Minibinder designs against phosphopantetheine adenylyltransferase

The target was phosphopantetheine adenylyltransferase.

Target sequence: MFRKVVIGGTFNMIHRGHKRILETGLQLAKSAIIGLTSDDFASRFRVEKVIPYEKRRENLEKFLRSIGKPYEIVEIMDSYGIATVDPEIDCIVVSEETLLRAEEINAIRFKKGLEKLTIVVVPILLAEDGKPISADRINSGEIDMEGRVLKR

Starting binder sequence: MDNETVIAHVSPDESAGRDTLVLYGFDRNGRRIAFAFDDDPDDVSAELTPRQRRALRKVLEALRAR

Predicted starting complex, target first:
Amino acid sequence: MFRKVVIGGTFNMIHRGHKRILETGLQLAKSAIIGLTSDDFASRFRVEKVIPYEKRRENLEKFLRSIGKPYEIVEIMDSYGIATVDPEIDCIVVSEETLLRAEEINAIRFKKGLEKLTIVVVPILLAEDGKPISADRINSGEIDMEGRVLKR
Amino acid sequence: MDNETVIAHVSPDESAGRDTLVLYGFDRNGRRIAFAFDDDPDDVSAELTPRQRRALRKVLEALRAR
């Protein structure tokens, strides 16, 4: 079992894909540190409205308590955050979409003399129609948070 | 080249009732080593560094139902 896993995200609307990443991380490690993006950082490249940080944290904590493993939530202002500074972290969980960022984190950790993280990649979950579950599809009303196709 | 980064891809394998695991390091050529969930890290490990083998064991032990 790893000592501490890091997982980063905005968690604007916690869907099935987010839950899979969080559950996988807490199954792998004794504890988790969750980097939750600030409102400013979360807004930069998104077309959908981002709910306030405190609401996102509250929703995230509700889910994390149901897993029942130790966790800490820290606010992050960029994609690297705590993952490039904390020597106790030995694992990172990402999706296929964020794998490159984990490799960049390891390059930075190496330059700082920190141990490289074991990178665990969770594949993107597919919706009922065989396409990826994504926040954009949920926000547009194409699918629900579980990946069920919604009738129009 | 000493490639100590470990990457594990975790996918559902409904036919085996467990996740599929891909563990690899990166060398300059981007080579990776794929193996089945049932593999013994000590038996597959001829191309793994000691660090990669330890990481693989941690992932497998955590994901196996005991």

All structures and binding outcomes here were predicted by computation, and none was measured in an assay.

Design 1. Leucine in place of Ile7, valine in place of Lys58 and histidine in place of Leu63 gave a variant that bound less favorably in simulations than the template, the best binder so far, here the starting sequence. Ile7, on the binder's first strand, had packed against target Leu99 and Ile119. On its first helix, Lys58 had rested on target Phe2 and Leu63 had grazed Gln27. The variant could not be placed reliably, leaving the responsible mutation unknown.

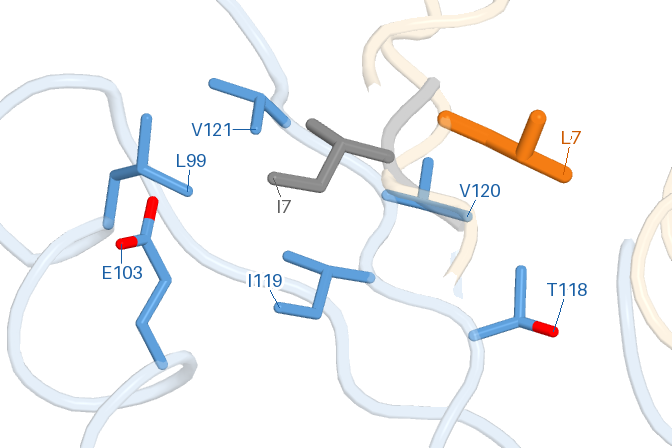
Leucine in place of Ile7, overlaid on the earlier pose near target Leu99 and Ile119, with the old side chain gray, the new one orange and target residues blue. These views use one predicted model apiece and draw its polar contacts as dashes; the text counts only contacts that most of the models share.

Design 2. Modeling suggested that leucine in place of both Ala8 and Ala55 left binding about the same as the template's. Ala8 had made backbone hydrogen bonds with target Ile119 and Val121, and helical Ala55 had packed on Thr118. The variant's pose was uncertain, so this said little about how the leucines fitted, and neither was kept.

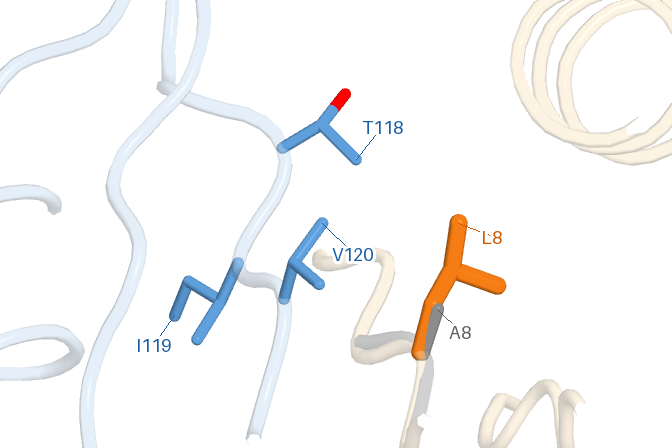
Leucine in place of Ala8, beside target Thr118, Ile119 and Val120.

Design 3. Between the template and a variant with methionine in place of Ile7, neither was the better predicted binder. Methionine packed on the same target residues, Leu99 and Ile119, suggesting that this greasy patch accepted more than one hydrophobic shape. Binder Asp2 gained a salt bridge to target Lys116, and binder Arg66 a hydrogen bond to Gln27, without evident benefit. Ile7 stayed.

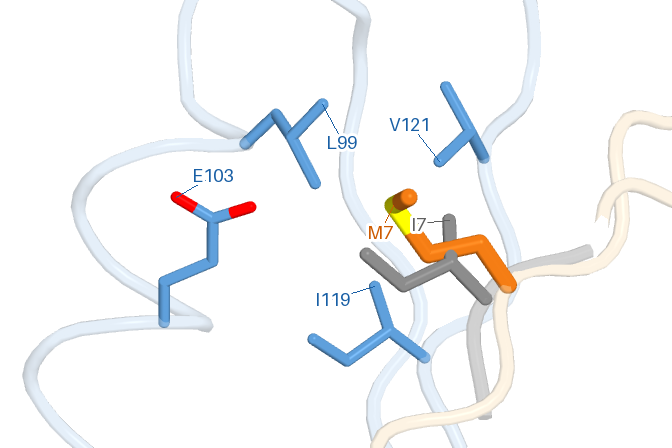
Methionine in place of Ile7, near target Leu99 and Ile119.

Design 4. Judged against the template, aspartate in place of Ala8, tyrosine in place of Ala55 and arginine in place of Lys58 diminished predicted binding. No dependable pose emerged. Aspartate may have put an unwelcome charge beside the paired strands, or tyrosine may have crowded target Thr118, but the mutations were not separated. All were dropped.

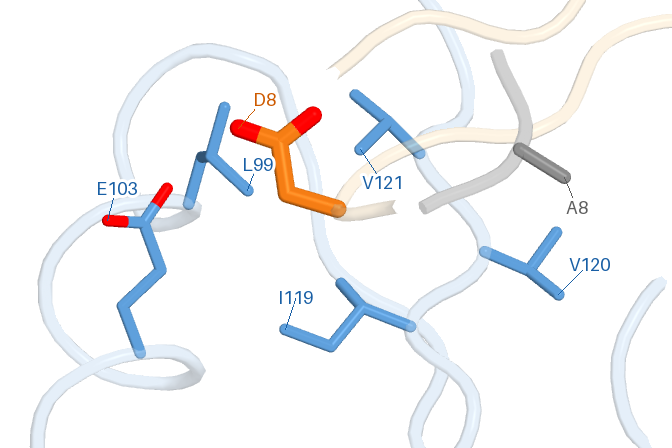
Aspartate in place of Ala8, overlaid on the earlier pose near target Ile119, Val120 and Val121.

Design 5. With phenylalanine in place of Ala8, the binder was expected to hold the target more tightly than the template did. Phe8 kept the backbone bonds to target Ile119 and Val121 and added packing on Thr118, so the ring plausibly covered surface that alanine could not reach. Binder Thr5 now packed on Ile119, and binder Lys58 and Ala62 on the target's Met1, while binder Asp19 lost its salt bridge to Arg20. This became the template.

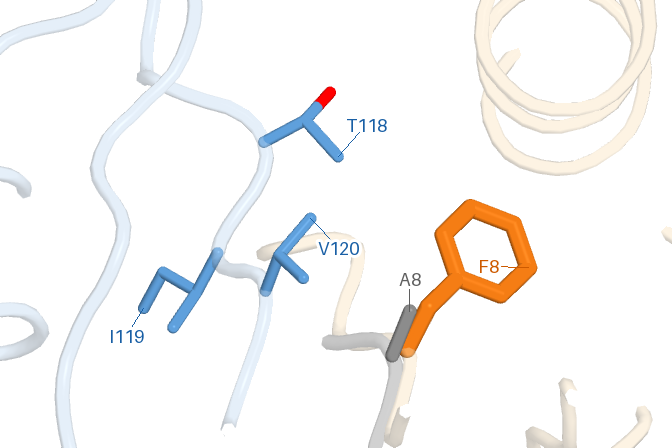
Phenylalanine in place of Ala8, beside target Thr118, Ile119 and Val120.

Design 6. In simulations, a variant with valine in place of Thr5, phenylalanine in place of Arg51 and arginine in place of Lys58 bound far less favorably than the template. Thr5 had packed on target Ile119, whereas Arg51 only brushed Lys116. Lys58, despite lying near the like-charged target Arg3, had bonded to Met1 through the backbone, packed on Met1 and Phe2, and formed a salt bridge with Asp90. Arginine preserved the charge but may have fitted differently. With no credible pose, the loss could not be assigned, and the template stood.

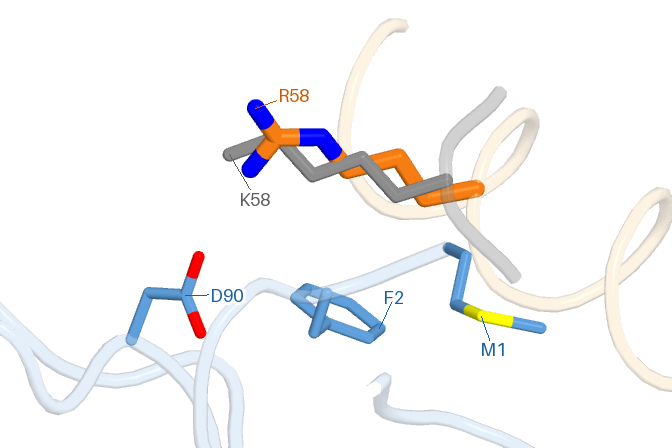
Arginine in place of Lys58, near target Met1, Phe2 and Asp90.

Design 7. The modeled complex suggested that aspartate in place of Asn3, with isoleucine in place of Val59, tightened binding relative to the template. Both retained their partners: loop residue 3 packed on target Phe110 and made a backbone hydrogen bond to Lys116, and helix residue 59 packed on Phe2 and Leu28. A negative charge near lysine or a fuller hydrophobic fit could have helped, though neither was tested alone. Binder Thr5 regained a hydrogen bond to Lys116, while Phe8 lost its packing on Thr118. Both mutations were carried forward.

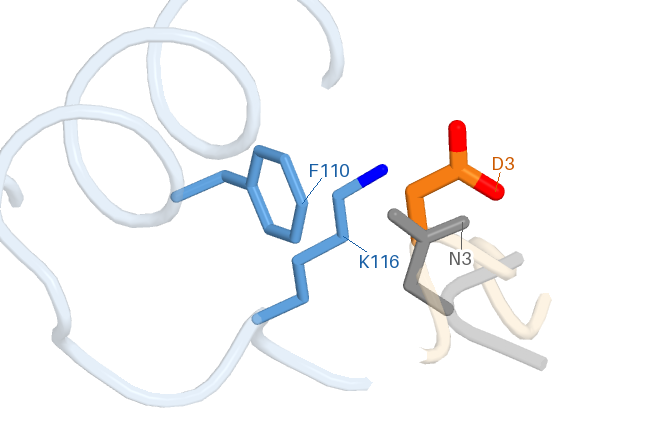
Aspartate in place of Asn3, near target Phe110 and Lys116.

Design 8. Of the template and a variant with valine in place of Glu4, the template was by far the better predicted binder. This loop glutamate had only skimmed target Lys116, and the variant found no settled pose. So slight a contact did not explain the loss, although a branched, nonpolar residue may have disturbed the loop leading into the first strand.

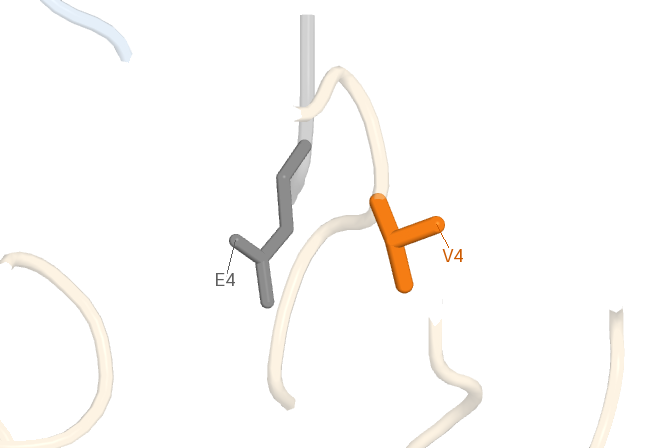
Valine in place of Glu4, with no target residue close enough to be drawn.

Design 9. Compared with the template, asparagine in place of Thr5 improved computed binding. The residue still packed on target Ile119 but moved its hydrogen bond from Lys116 to Asn106, and its longer polar side chain may have suited that spot better. Binder Val6 lost its packing on Thr118, and binder Lys58 again lay near target Arg3. Asn5 joined the template.

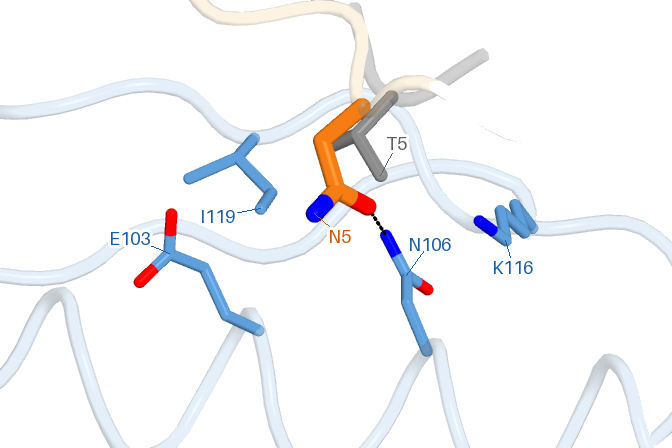
Asparagine in place of Thr5, near target Asn106, Lys116 and Ile119.

Design 10. Tyrosine in place of Leu21, isoleucine in place of Phe37 and serine in place of Ala55 were together expected to give tighter binding than the template. Ser55 kept alanine's packing on target Thr118 and added a hydrogen bond to it, as a small hydroxyl-bearing side chain can. Tyr21, on the second strand, made a new but marginal contact with Gln27, and loop residue 37 had no persistent target contact before or after. Serine offered the clearest explanation but was never isolated. All three were adopted.

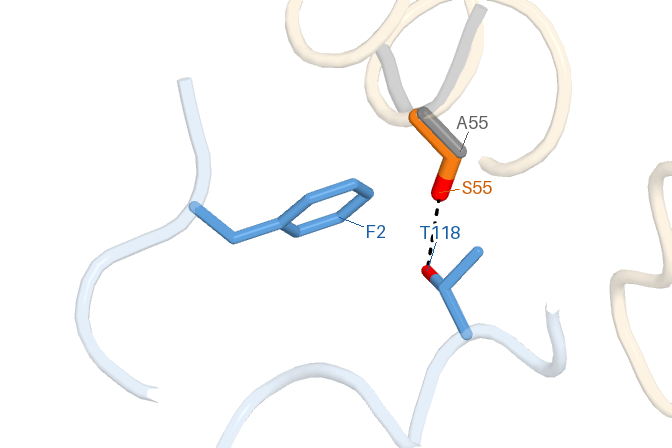
Serine in place of Ala55, near target Phe2 and Thr118.

Design 11. In simulations, the variant with glutamate in place of Pro12 bound about as favorably as the template. At the end of the first strand, glutamate kept proline's packing on target Arg20 and added a salt bridge to it. Binder Val10 lost its packing on Thr24, which may have offset any gain. Pro12 was retained.

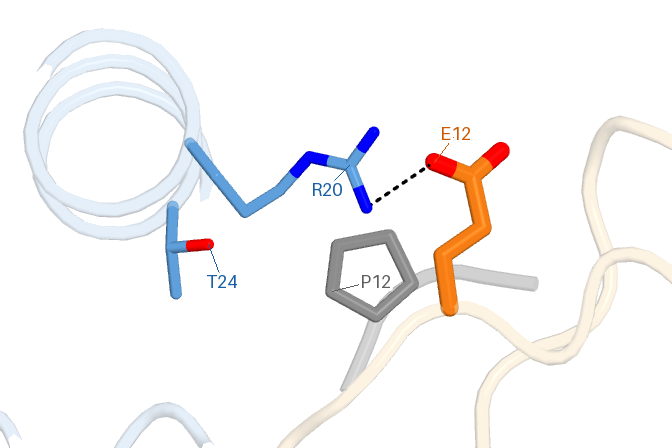
Glutamate in place of Pro12, near target Arg20 and Thr24.

Design 12. Modeling indicated that asparagine in place of Ala62 greatly loosened binding relative to the template. Like alanine, it packed on target Met1 and Leu28 and made a backbone hydrogen bond to Gln27. However, binder Lys58 lost its backbone bond to target Met1 and its salt bridge to Asp90, and binder Glu61 lost its hydrogen bond to the Met1 backbone. The larger, polar side chain probably disturbed how the helix met the target's amino terminus. Ala62 stayed.

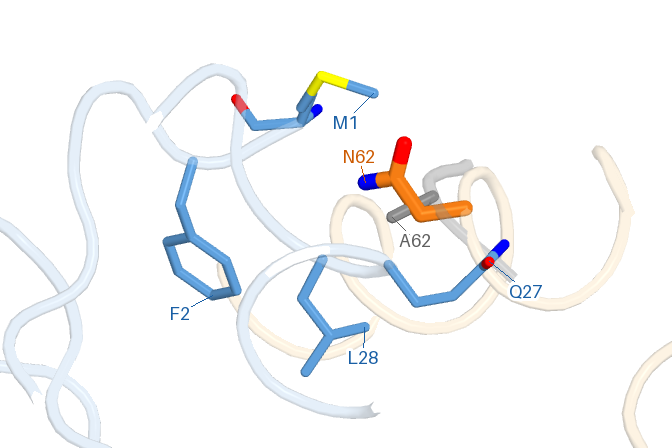
Asparagine in place of Ala62, near target Met1, Phe2, Gln27 and Leu28.

Design 13. Between the template and a variant with aspartate in place of Ile7 and asparagine in place of Val10, the template was much the stronger predicted binder. Ile7 had packed on target Leu99 and Ile119, while Val10 had packed on Thr24 and Val120 and paired with the Val121 backbone. The variant had no trustworthy pose. Burying polar groups against these largely nonpolar surfaces was probably costly, though either mutation could have dominated.

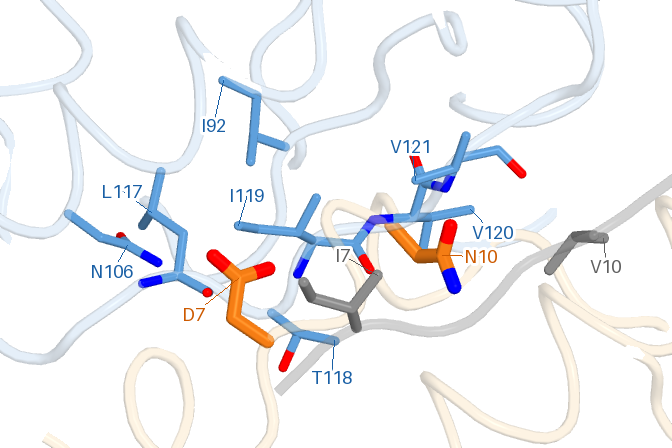
Aspartate in place of Ile7 and asparagine in place of Val10, overlaid on the earlier pose along target Leu117 to Val121.

Design 14. Judged against the template, lysine in place of binder Met1, phenylalanine in place of His9 and arginine in place of Ser11 made essentially no difference to predicted binding. Residue 1 had no lasting target contact in either form. Residues 9 and 11 still packed on target Val121 and Pro123, respectively, suggesting that these strand positions tolerated varied side chains. None was kept.

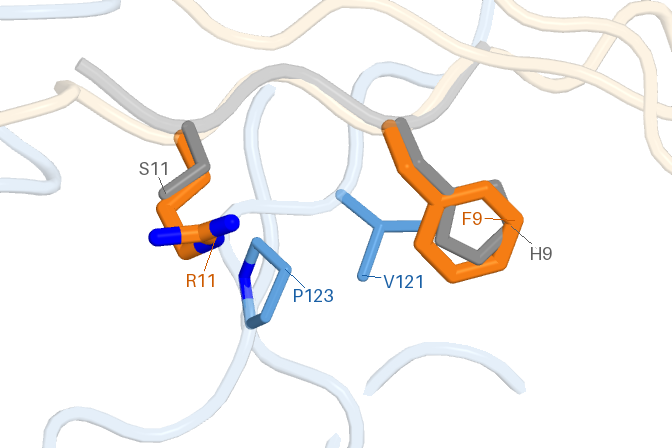
Phenylalanine in place of His9 and arginine in place of Ser11, near target Val121 and Pro123.

Design 15. With histidine in place of Asn5, the binder was expected to hold the target about as tightly as the template did. Histidine gave up the hydrogen bond to target Asn106 but packed on Glu103 as well as Ile119, while binder Asp3 lost its packing on Phe110. The Asn106 bond therefore appeared replaceable. The template was unchanged.

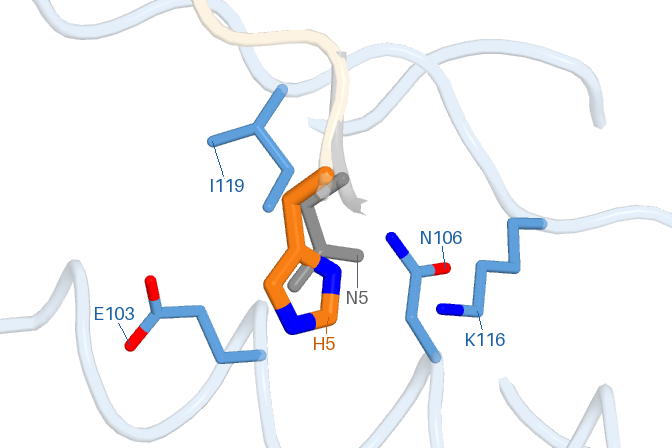
Histidine in place of Asn5, near target Glu103, Asn106 and Ile119.

Design 16. In simulations, alanine in place of Asp3, glutamine in place of Glu14 and tryptophan in place of Tyr21 gave binding comparable to the template's. Ala3 kept the backbone bond to target Lys116, and binder Asp2 took over the packing on Phe110. Gln14 lost the loop's salt bridge to target Arg20, only glancing off Arg16 and Arg20, while Trp21 packed more fully on Gln27. Gains and losses may have canceled, and the mutations were not adopted.

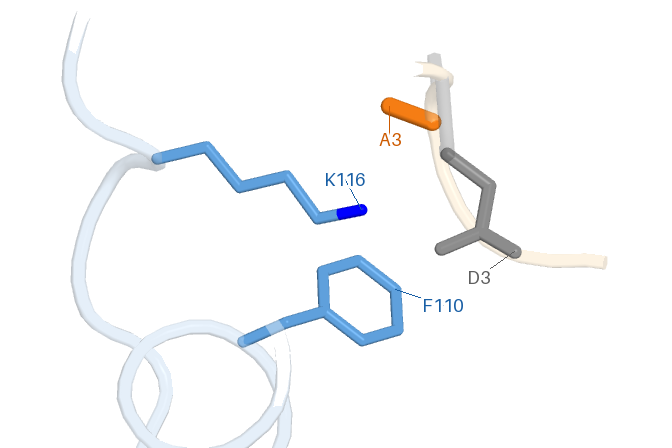
Alanine in place of Asp3, near target Phe110 and Lys116.

Design 10 was the best overall, with a confidently modeled interface and far better predicted binding than the starting binder. It carried Asp3, Asn5, Phe8, Tyr21, Ile37, Ser55 and Ile59.

Final sequence: MDDENVIFHVSPDESAGRDTYVLYGFDRNGRRIAFAIDDDPDDVSAELTPRQRRSLRKILEALRAR

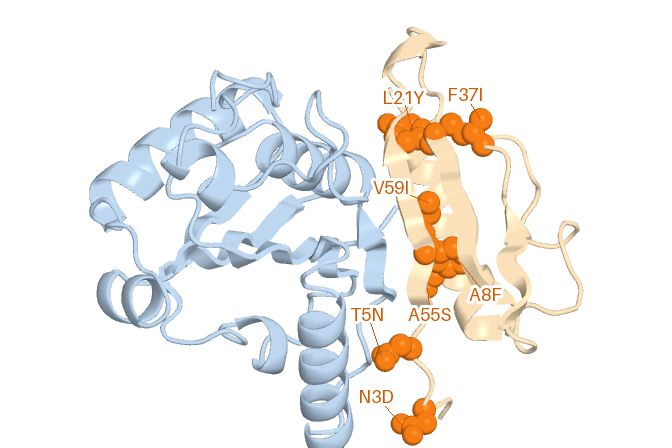
The whole final complex, with the target pale blue, the binder pale orange and side chains that differ from the start shown as orange spheres.

The predictions favored a binder strand whose residues 6, 8 and 10 paired with the backbone of target Ile119 and Val121. Along it, they favored a hydrophobic residue at 7 for target Leu99 and Ile119, valine at 10 for Thr24 and Val120, and phenylalanine at 8, although its packing on Thr118 did not persist. Position 5 did well with asparagine or histidine, while 3, 9, 11 and 12 appeared permissive. Salt bridges to target Arg20 showed no clear benefit.

On the binder's helix, the favored arrangement placed serine at 55 against target Thr118, lysine at 58 against Met1, Phe2 and Asp90, isoleucine at 59 against Phe2 and Leu28, and alanine at 62 against Met1 and Leu28. The serine and isoleucine were supported only in combination with other mutations. The clearest changes to avoid, on these predictions, were asparagine at 62 and valine at 4. Polar residues at 7 and 10 together were also disfavored, as was every combination that replaced Lys58.